The target is a thioredoxin-dependent peroxiredoxin from the Cyanobacteriota/Melainabacteria group.

Target sequence: MSTSVEAQALAVGTPAPDFNHVVATGGTPVSLSDYRGQYLVMVFYPKDATPGCTRQLCALRDDLAVLNDMDTQVIAVNPGSLESHERFVANQGYNFPILVDADKAISQAYGALKPEGGIQRTVYVVGPEGSIVYAEQGLPDDSVIMDAIKQHQG

Starting binder sequence: MSRVERRARRARGELRRILRRLRARELDEEELEEVERELDAVSAVYEELMNVSAADERTLEDLFNPVYGTVFRALRRARRRRRRRQ

In silico complex, binder last:
Amino acid sequence: MSTSVEAQALAVGTPAPDFNHVVATGGTPVSLSDYRGQYLVMVFYPKDATPGCTRQLCALRDDLAVLNDMDTQVIAVNPGSLESHERFVANQGYNFPILVDADKAISQAYGALKPEGGIQRTVYVVGPEGSIVYAEQGLPDDSVIMDAIKQHQG
Amino acid sequence: MSRVERRARRARGELRRILRRLRARELDEEELEEVERELDAVSAVYEELMNVSAADERTLEDLFNPVYGTVFRALRRARRRRRRRQ
């Protein structure tokens, strides 16, 4: 049996798929265009409040000030309810929004939806012009994400 | 007390023990690796419990999530102290 699922991340250089006025934690709907002119880290994760997802998002929370200094913002994406996402935010003190991808359309467009319907852990960086500049399935360390941004900035 | 709840409380106790260890003194690299393995083991139990009982999901979240965030922060602080000394 194959060791990999057939979900595949979008290639670097691909235009980031659009999304508009998506319900998110913190009360302000989120659009991709909100981040034009900045870098955007997008984290697709499978389930609120699980250890792996908590570890990943807590690391981004702790590193957000450094990312902001690099002209970079963070959002996370998961099909769970707003209520669940708000509890996750409240319990952990996340300082970035989690988008409510209820119909999984964003996850599907970004190649983060597995054939069986689960979410494949995927991290993207979207550049200021709206194209993918980094894509990694799994749990990259924040330093790898930061290095990718620096390399793109030149 | 259900079997799920007993297992969850035991796992939470383990997280608290890990936290105390991380806070008690500066750990060396071998000790931090051991803590990582212990944390992975506890995390596997928690994930198993979350998958077995959807009805208990809210209770498990309330039991575990605050402790997990604290442990992960403590671990990252410990790793940063090691990097600075290198």
């Amino acid at each position: 049996m194959s060791t990999s699922v057939e979900a595949q991340a979008l290639a670097v250089g691909t235009p980031a798929p659009d999304f508009n006025h998506v319900v998110a934690t913190g009360g302000t709907p989120v659009s991709l265009s909100d981040y034009r002119g900045q870098y955007l880290v997008m984290v697709f994760y499978p389930k609120d409040a699980t250890p792996g997802c908590t570890r990943q998002l807590c690391a981004l929370r702790d590193d957000l000030a450094v990312l902001n200094d690099m002209d970079t913002q963070v959002i996370a994406v998961n099909p769970g309810s707003l209520e669940s996402h708000e509890r996750f935010v409240a319990n952990q003190g996340y300082n970035f929004p989690i988008l409510v991808d209820a119909d999984k359309a964003i996850s599907q467009a970004y190649g983060a939806l597995k054939p069986e319907g689960g979410i494949q852990r995927t991290v993207y960086v979207v550049g200021p012009e709206g194209s993918i500049v980094y894509a990694e399935q799994g749990l990259p360390d924040d330093s790898v994400i930061m290095d990718a941004i620096k390399q793109h900035q030149g | 007390m259900s079997r799920v709840e007993r297992r969850a409380r035991r796992a939470r106790g383990e997280l608290r023990r890990i936290l105390r260890r991380l806070r008690a003194r500066e750990l060396d690299e071998e000790e931090l690796e051991e803590v990582e393995r212990e944390l992975d083991a506890v995390s596997a139990v928690y994930e198993e419990l979350m998958n077995v009982s959807a009805a208990d999901e809210r209770t498990l979240e309330d039991l575990f999530n605050p402790v997990y965030g604290t442990v992960f922060r403590a671990l990252r602080r410990a790793r940063r102290r090691r990097r600075r000394r290198q």

Every complex described here is a computed model, and every binding outcome is a prediction drawn from it, not a measurement.

What do the binder mutations E36L, A55E and N65F do together? On helix 2, E36 forms a salt bridge with target R55. On helix 3, A55 has no lasting contact, while N65 hydrogen-bonds to target Q92 and the backbone of target A49.

Prediction: A large loss, with no reliable placement on the target. Leucine and phenylalanine cannot make the old side chains' polar bonds, which may be the reason.

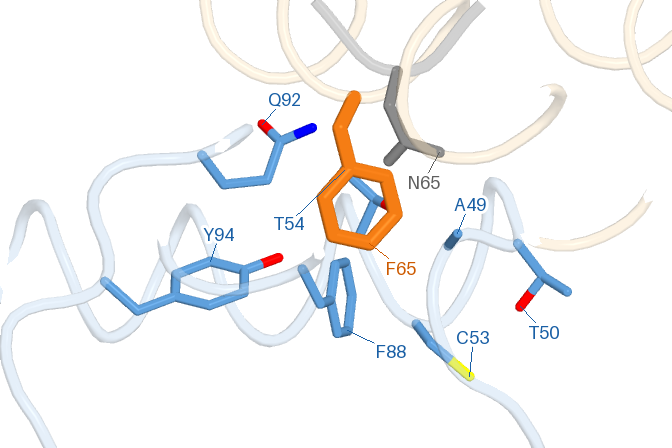
N65F, laid onto the earlier pose near target A49, T54, F88 and Q92, with the old side chain gray, the new one orange and target residues blue. Throughout, dashed lines are the polar contacts of just the one model drawn; the text counts only contacts that most of the models share.

How does the starting design respond to D40R and N65Q? D40, on helix 2, pairs with target R55, and N65 bridges target A49 and Q92.

Prediction: This mutant is expected to be a much stronger binder and becomes the baseline. Q65 keeps the old bonds, adds one to target T54 and packs against target N91. R40 has no steady partner, so the longer amide at 65 is the likelier cause, though it is not tested alone.

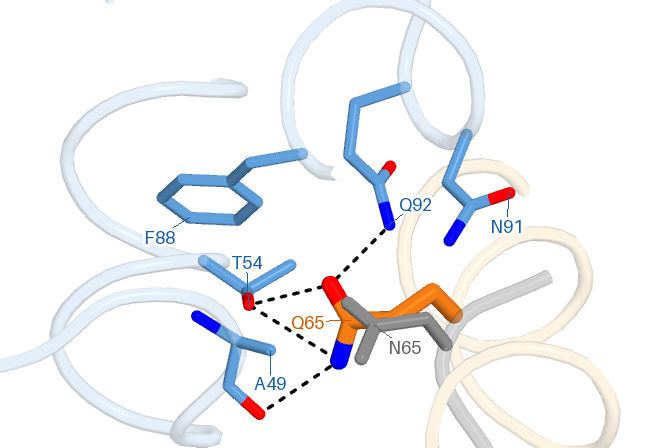
N65Q with target A49, T54, N91 and Q92.

What follows from E57W, Y68H and R73P, all on helix 3? E57 pairs with target K47, Y68 rests on target P51, and R73 forms a salt bridge with target D62 near the like-charged target R61.

Prediction: Binding is expected to fall sharply, and the model finds no convincing complex. Proline may disrupt the helix, and the side chains for both salt bridges are gone.

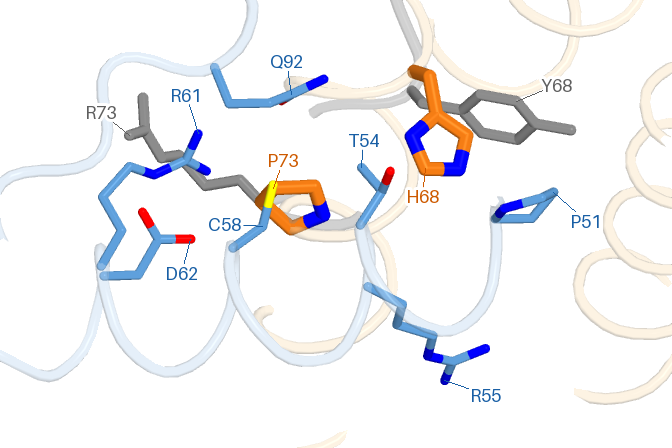
Y68H and R73P, laid onto the earlier pose near target P51, R61 and D62.

What about Q65M, R73H and R76N? Q65 bonds to target A49, T54 and Q92. R73 and R76 both pair with target D62, and R76 also lies against target A59.

Prediction: A much weaker binder is expected, with an uncertain pose. Methionine is close to glutamine in size but lacks its amide, a plausible cost, although the other mutations may contribute.

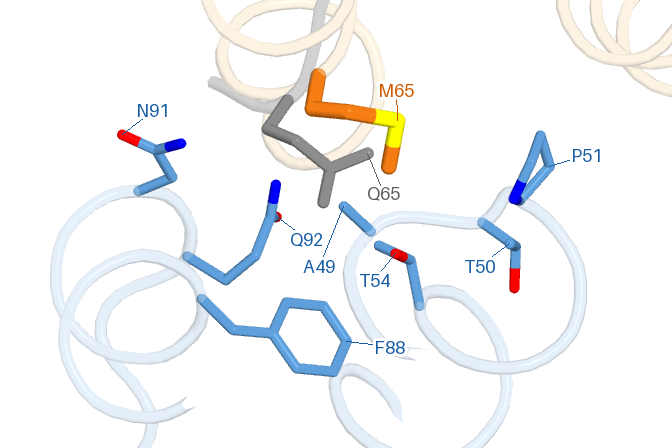
Q65M with target A49, T54, N91 and Q92.

How does R73H fare alongside Y68F? The arginine sits by target R61 and D62, and the tyrosine packs against target P51.

Prediction: A gain, and both mutations enter the baseline. F68 still covers P51, so the hydroxyl seems unnecessary. H73 hydrogen-bonds to D62 without placing a full positive charge beside R61. Either change could be responsible.

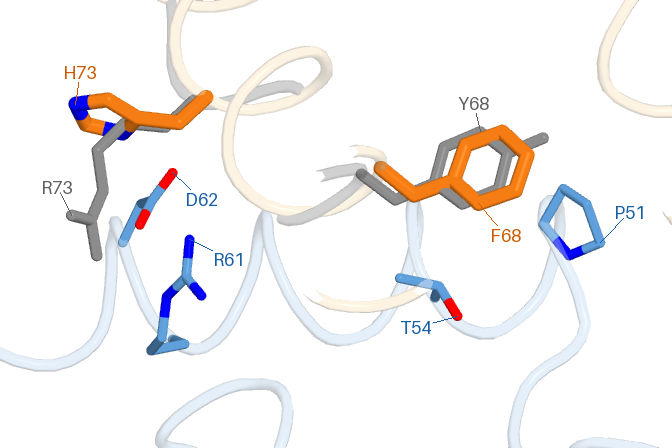
R73H and Y68F with target P51, T54, R61 and D62.

What happens with E61L, Q65H and R76Y? Binder E61 touches target A49 and pairs with target R87. Q65 links target A49, T54 and Q92, and R76 now pairs with target D62 and D63.

Prediction: The result is a large predicted loss. L61 only packs against R87, and Y76 trades its salt bridges for packing and a hydrogen bond to D63. H65 bonds to target T54, N91 and Q92, but no longer to the A49 backbone. The new contacts apparently do not replace those surrendered.

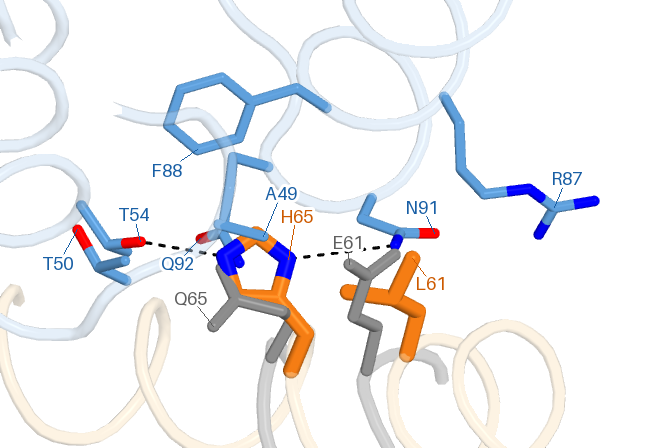
Q65H and E61L with target A49, T54, R87, N91 and Q92.

Where do Q65E and R76T lead? Q65 bonds to the target's A49 backbone, T54 and Q92, while R76 reaches the target's acidic D62 and D63.

Prediction: To a steep predicted loss, without a dependable pose. Glutamate has glutamine's shape but cannot donate a hydrogen bond, and threonine may be too short to reach the acids.

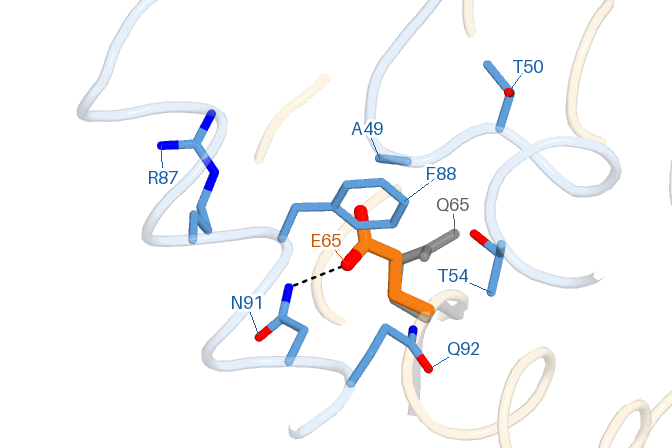
Q65E with target A49, T54, N91 and Q92.

What is the effect of R58E, Q65F and F72T? Binder R58 pairs with target E83 and leans on target R87. Q65 holds its hydrogen-bond network, and F72 covers target P51, T54 and R55.

Prediction: Far weaker binding is expected, and the placement is unresolved. The mutant probably sets an acid beside E83 while losing both the amide and a broad nonpolar surface.

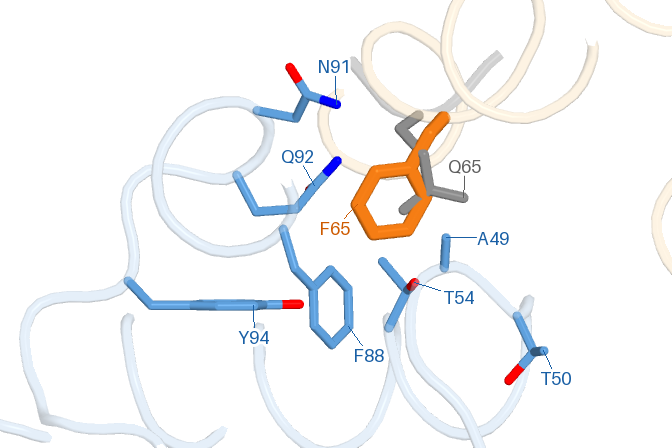
Q65F with target A49, T54, F88 and Q92.

What comes of S43E, F72L and R76H? S43, on helix 2, touches target P51. F72 lies over target P51, T54 and R55, and R76 pairs with target D62 and D63.

Prediction: This is expected to be a stronger binder, and all three mutations carry forward. E43 adds a salt bridge to R55, L72 packs against target T54, R55 and C58, and H76 hydrogen-bonds to D63. Binder F68 now also touches T54, and binder R40 lies near R55. The new charge pair and altered packing may both help, but neither is isolated.

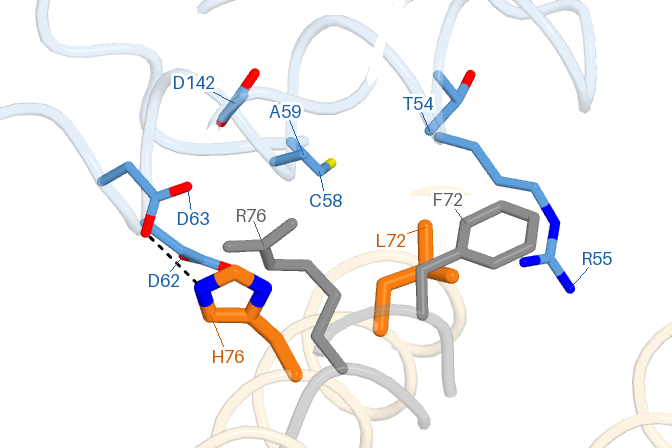
F72L and R76H with target T54, R55, C58, D62 and D63.

How do R40D, E43Q and H73Q compare? R40 lies against target R55 despite their like charges, E43 pairs with R55, and H73 hydrogen-bonds to target D62.

Prediction: A large loss. D40 takes over the salt bridge, Q43 hydrogen-bonds to R55 but stops packing against it, and Q73 keeps the D62 bond. Position 43 may be the better place for the acid, though these contacts hardly explain so large a drop.

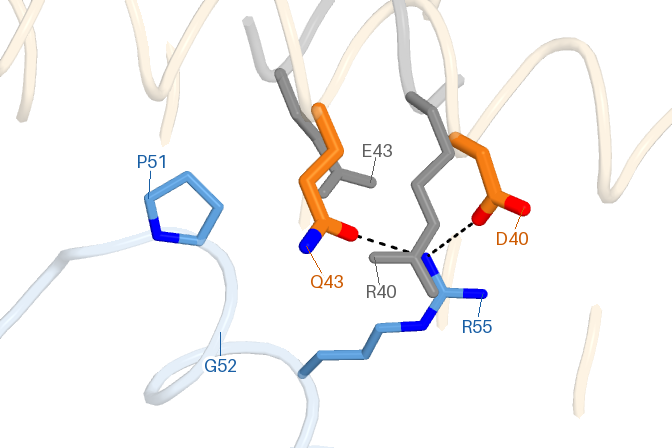
E43Q and R40D with target P51 and R55.

What do H73R and R82A change? H73 bonds to target D62, while R82, late in helix 3, has no regular partner.

Prediction: Little difference is expected, so the baseline stays. R73 regains its salt bridge to D62 but also its closeness to target R61, and these effects may cancel. A82 makes no steady contact.

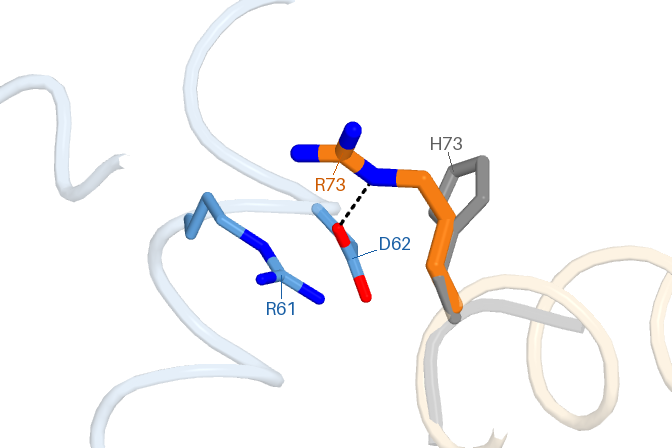
H73R with target R61 and D62.

What results from R58I with T70M? Binder R58 sits between target E83 and R87, and T70, on helix 3, has no lasting contact.

Prediction: Predicted binding holds about level, and neither mutation is kept. I58 still packs against R87, perhaps offsetting the lost E83 salt bridge by removing repulsion. M70 finds no partner.

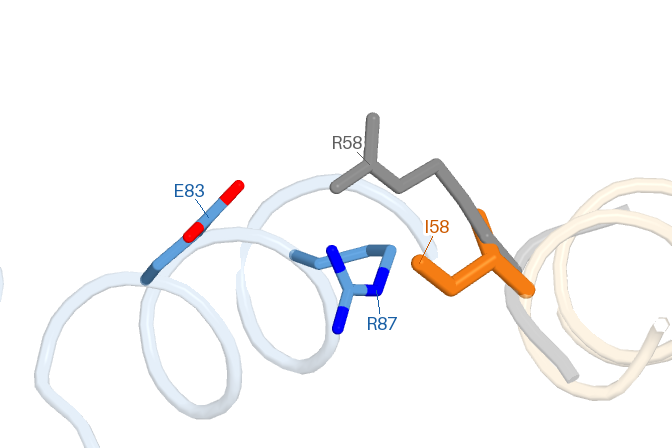
R58I with target E83 and R87.

How does helix 2 take L39M and R40Q? L39 only grazes target R55, while R40 packs against it.

Prediction: No real change, and the baseline stands. Both new side chains merely brush R55, suggesting that arginine at 40 contributes little.

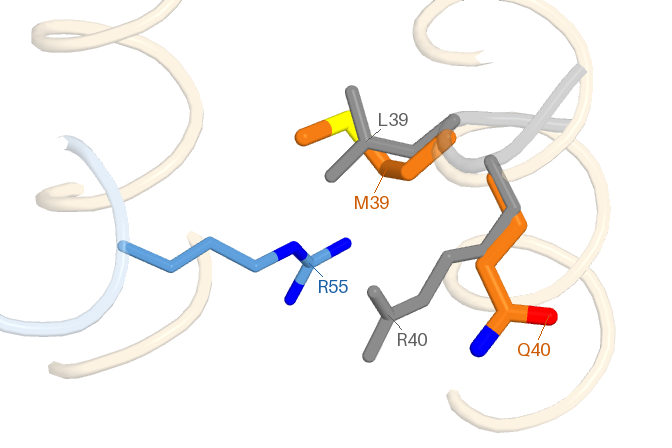
R40Q and L39M with target R55.

What if R58I is combined with R84A? R58 contacts target E83 and R87, while R84, near the binder's end, has no steady contact.

Prediction: The mutant is expected to match the baseline, which is retained. I58 again rests on R87 and A84 stays uninvolved, further evidence that the E83 salt bridge is dispensable.

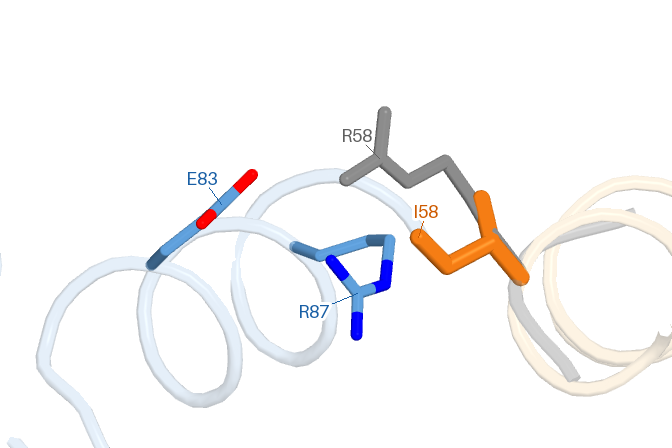
R58I with target E83 and R87.

And R58E with Q65Y? R58 pairs with target E83, and Q65 bonds to target A49, T54 and Q92.

Prediction: A heavy predicted loss, with no trustworthy pose. Tyrosine's ring probably cannot reproduce the amide's bonds. E58 may also repel E83, a cost that neutral isoleucine would avoid.

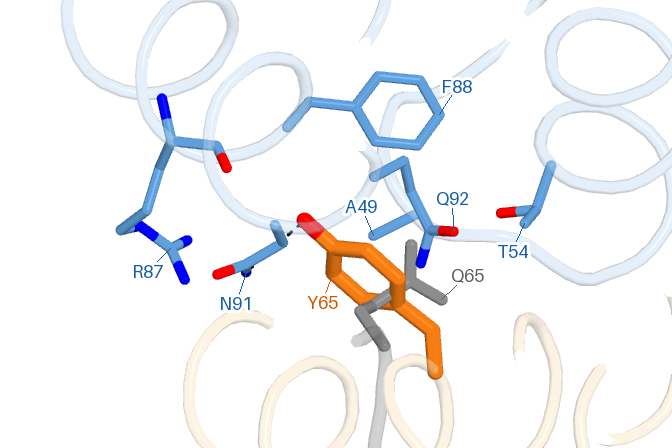
Q65Y with target A49, T54, N91 and Q92.

What do E43D and E61Y bring? E43 packs against target P51 and R55 and pairs with the latter. Binder E61 touches target A49 and pairs with target R87.

Prediction: A much weaker binder is expected. D43 keeps its salt bridge but no longer packs against R55. Y61 gives up its salt bridge and hydrogen-bonds to target N91 and the backbone of target R87 and F88. Binder D62 and Q65 lose touch with N91, and binder R58 with target E83, so the ring may be unsettling its neighbors.

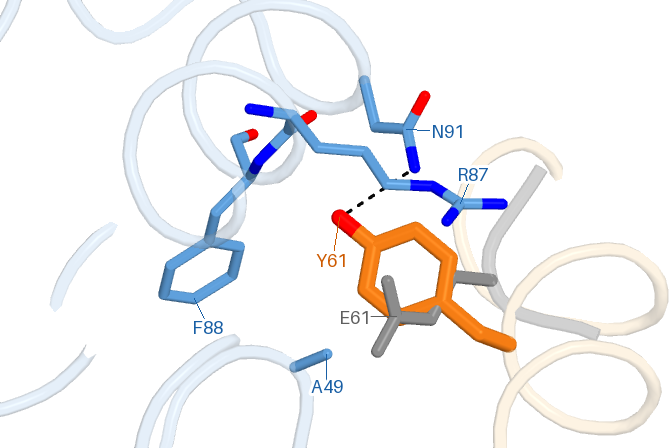
E61Y with target A49, R87, F88 and N91.

The best design overall carries D40R, S43E, N65Q, Y68F, F72L, R73H and R76H. Its modeled interface is confident, and it is expected to bind much more strongly than the starting design.

Final binder sequence: MSRVERRARRARGELRRILRRLRARELDEEELEEVERELRAVEAVYEELMNVSAADERTLEDLFQPVFGTVLHALHRARRRRRRRQ

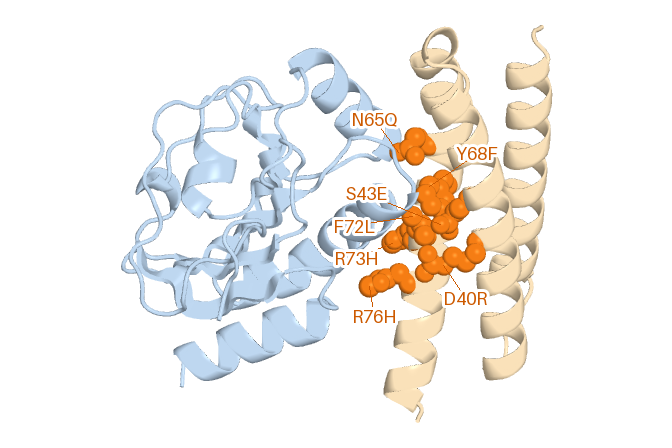
The final complex, with the target pale blue, the binder pale orange and side chains that differ from the start as orange spheres.

For this target, the predictions favor glutamine at binder position 65, bonding to the target's A49 backbone, T54 and Q92. Every mutant that replaces it fares much worse, though each also carries other mutations. They also favor glutamate at 43 and 61, facing target R55 and R87, and nonpolar side chains at 68 and 72, covering target P51, T54 and C58. Histidine or arginine at 73 and histidine at 76 suit the target's acidic D62 and D63. Binder E36, Y46 and R80 retain their links to target R55, A49 and D63, respectively.

Positions 39, 40, 58, 70, 82 and 84 appear to allow some variation. The predictions argue against rings, methionine or an acid at 65, losing the acid at 61, and shortening or neutralizing E43. An acid at 58 and proline within helix 3 also look risky, though all these warnings come from combined mutations.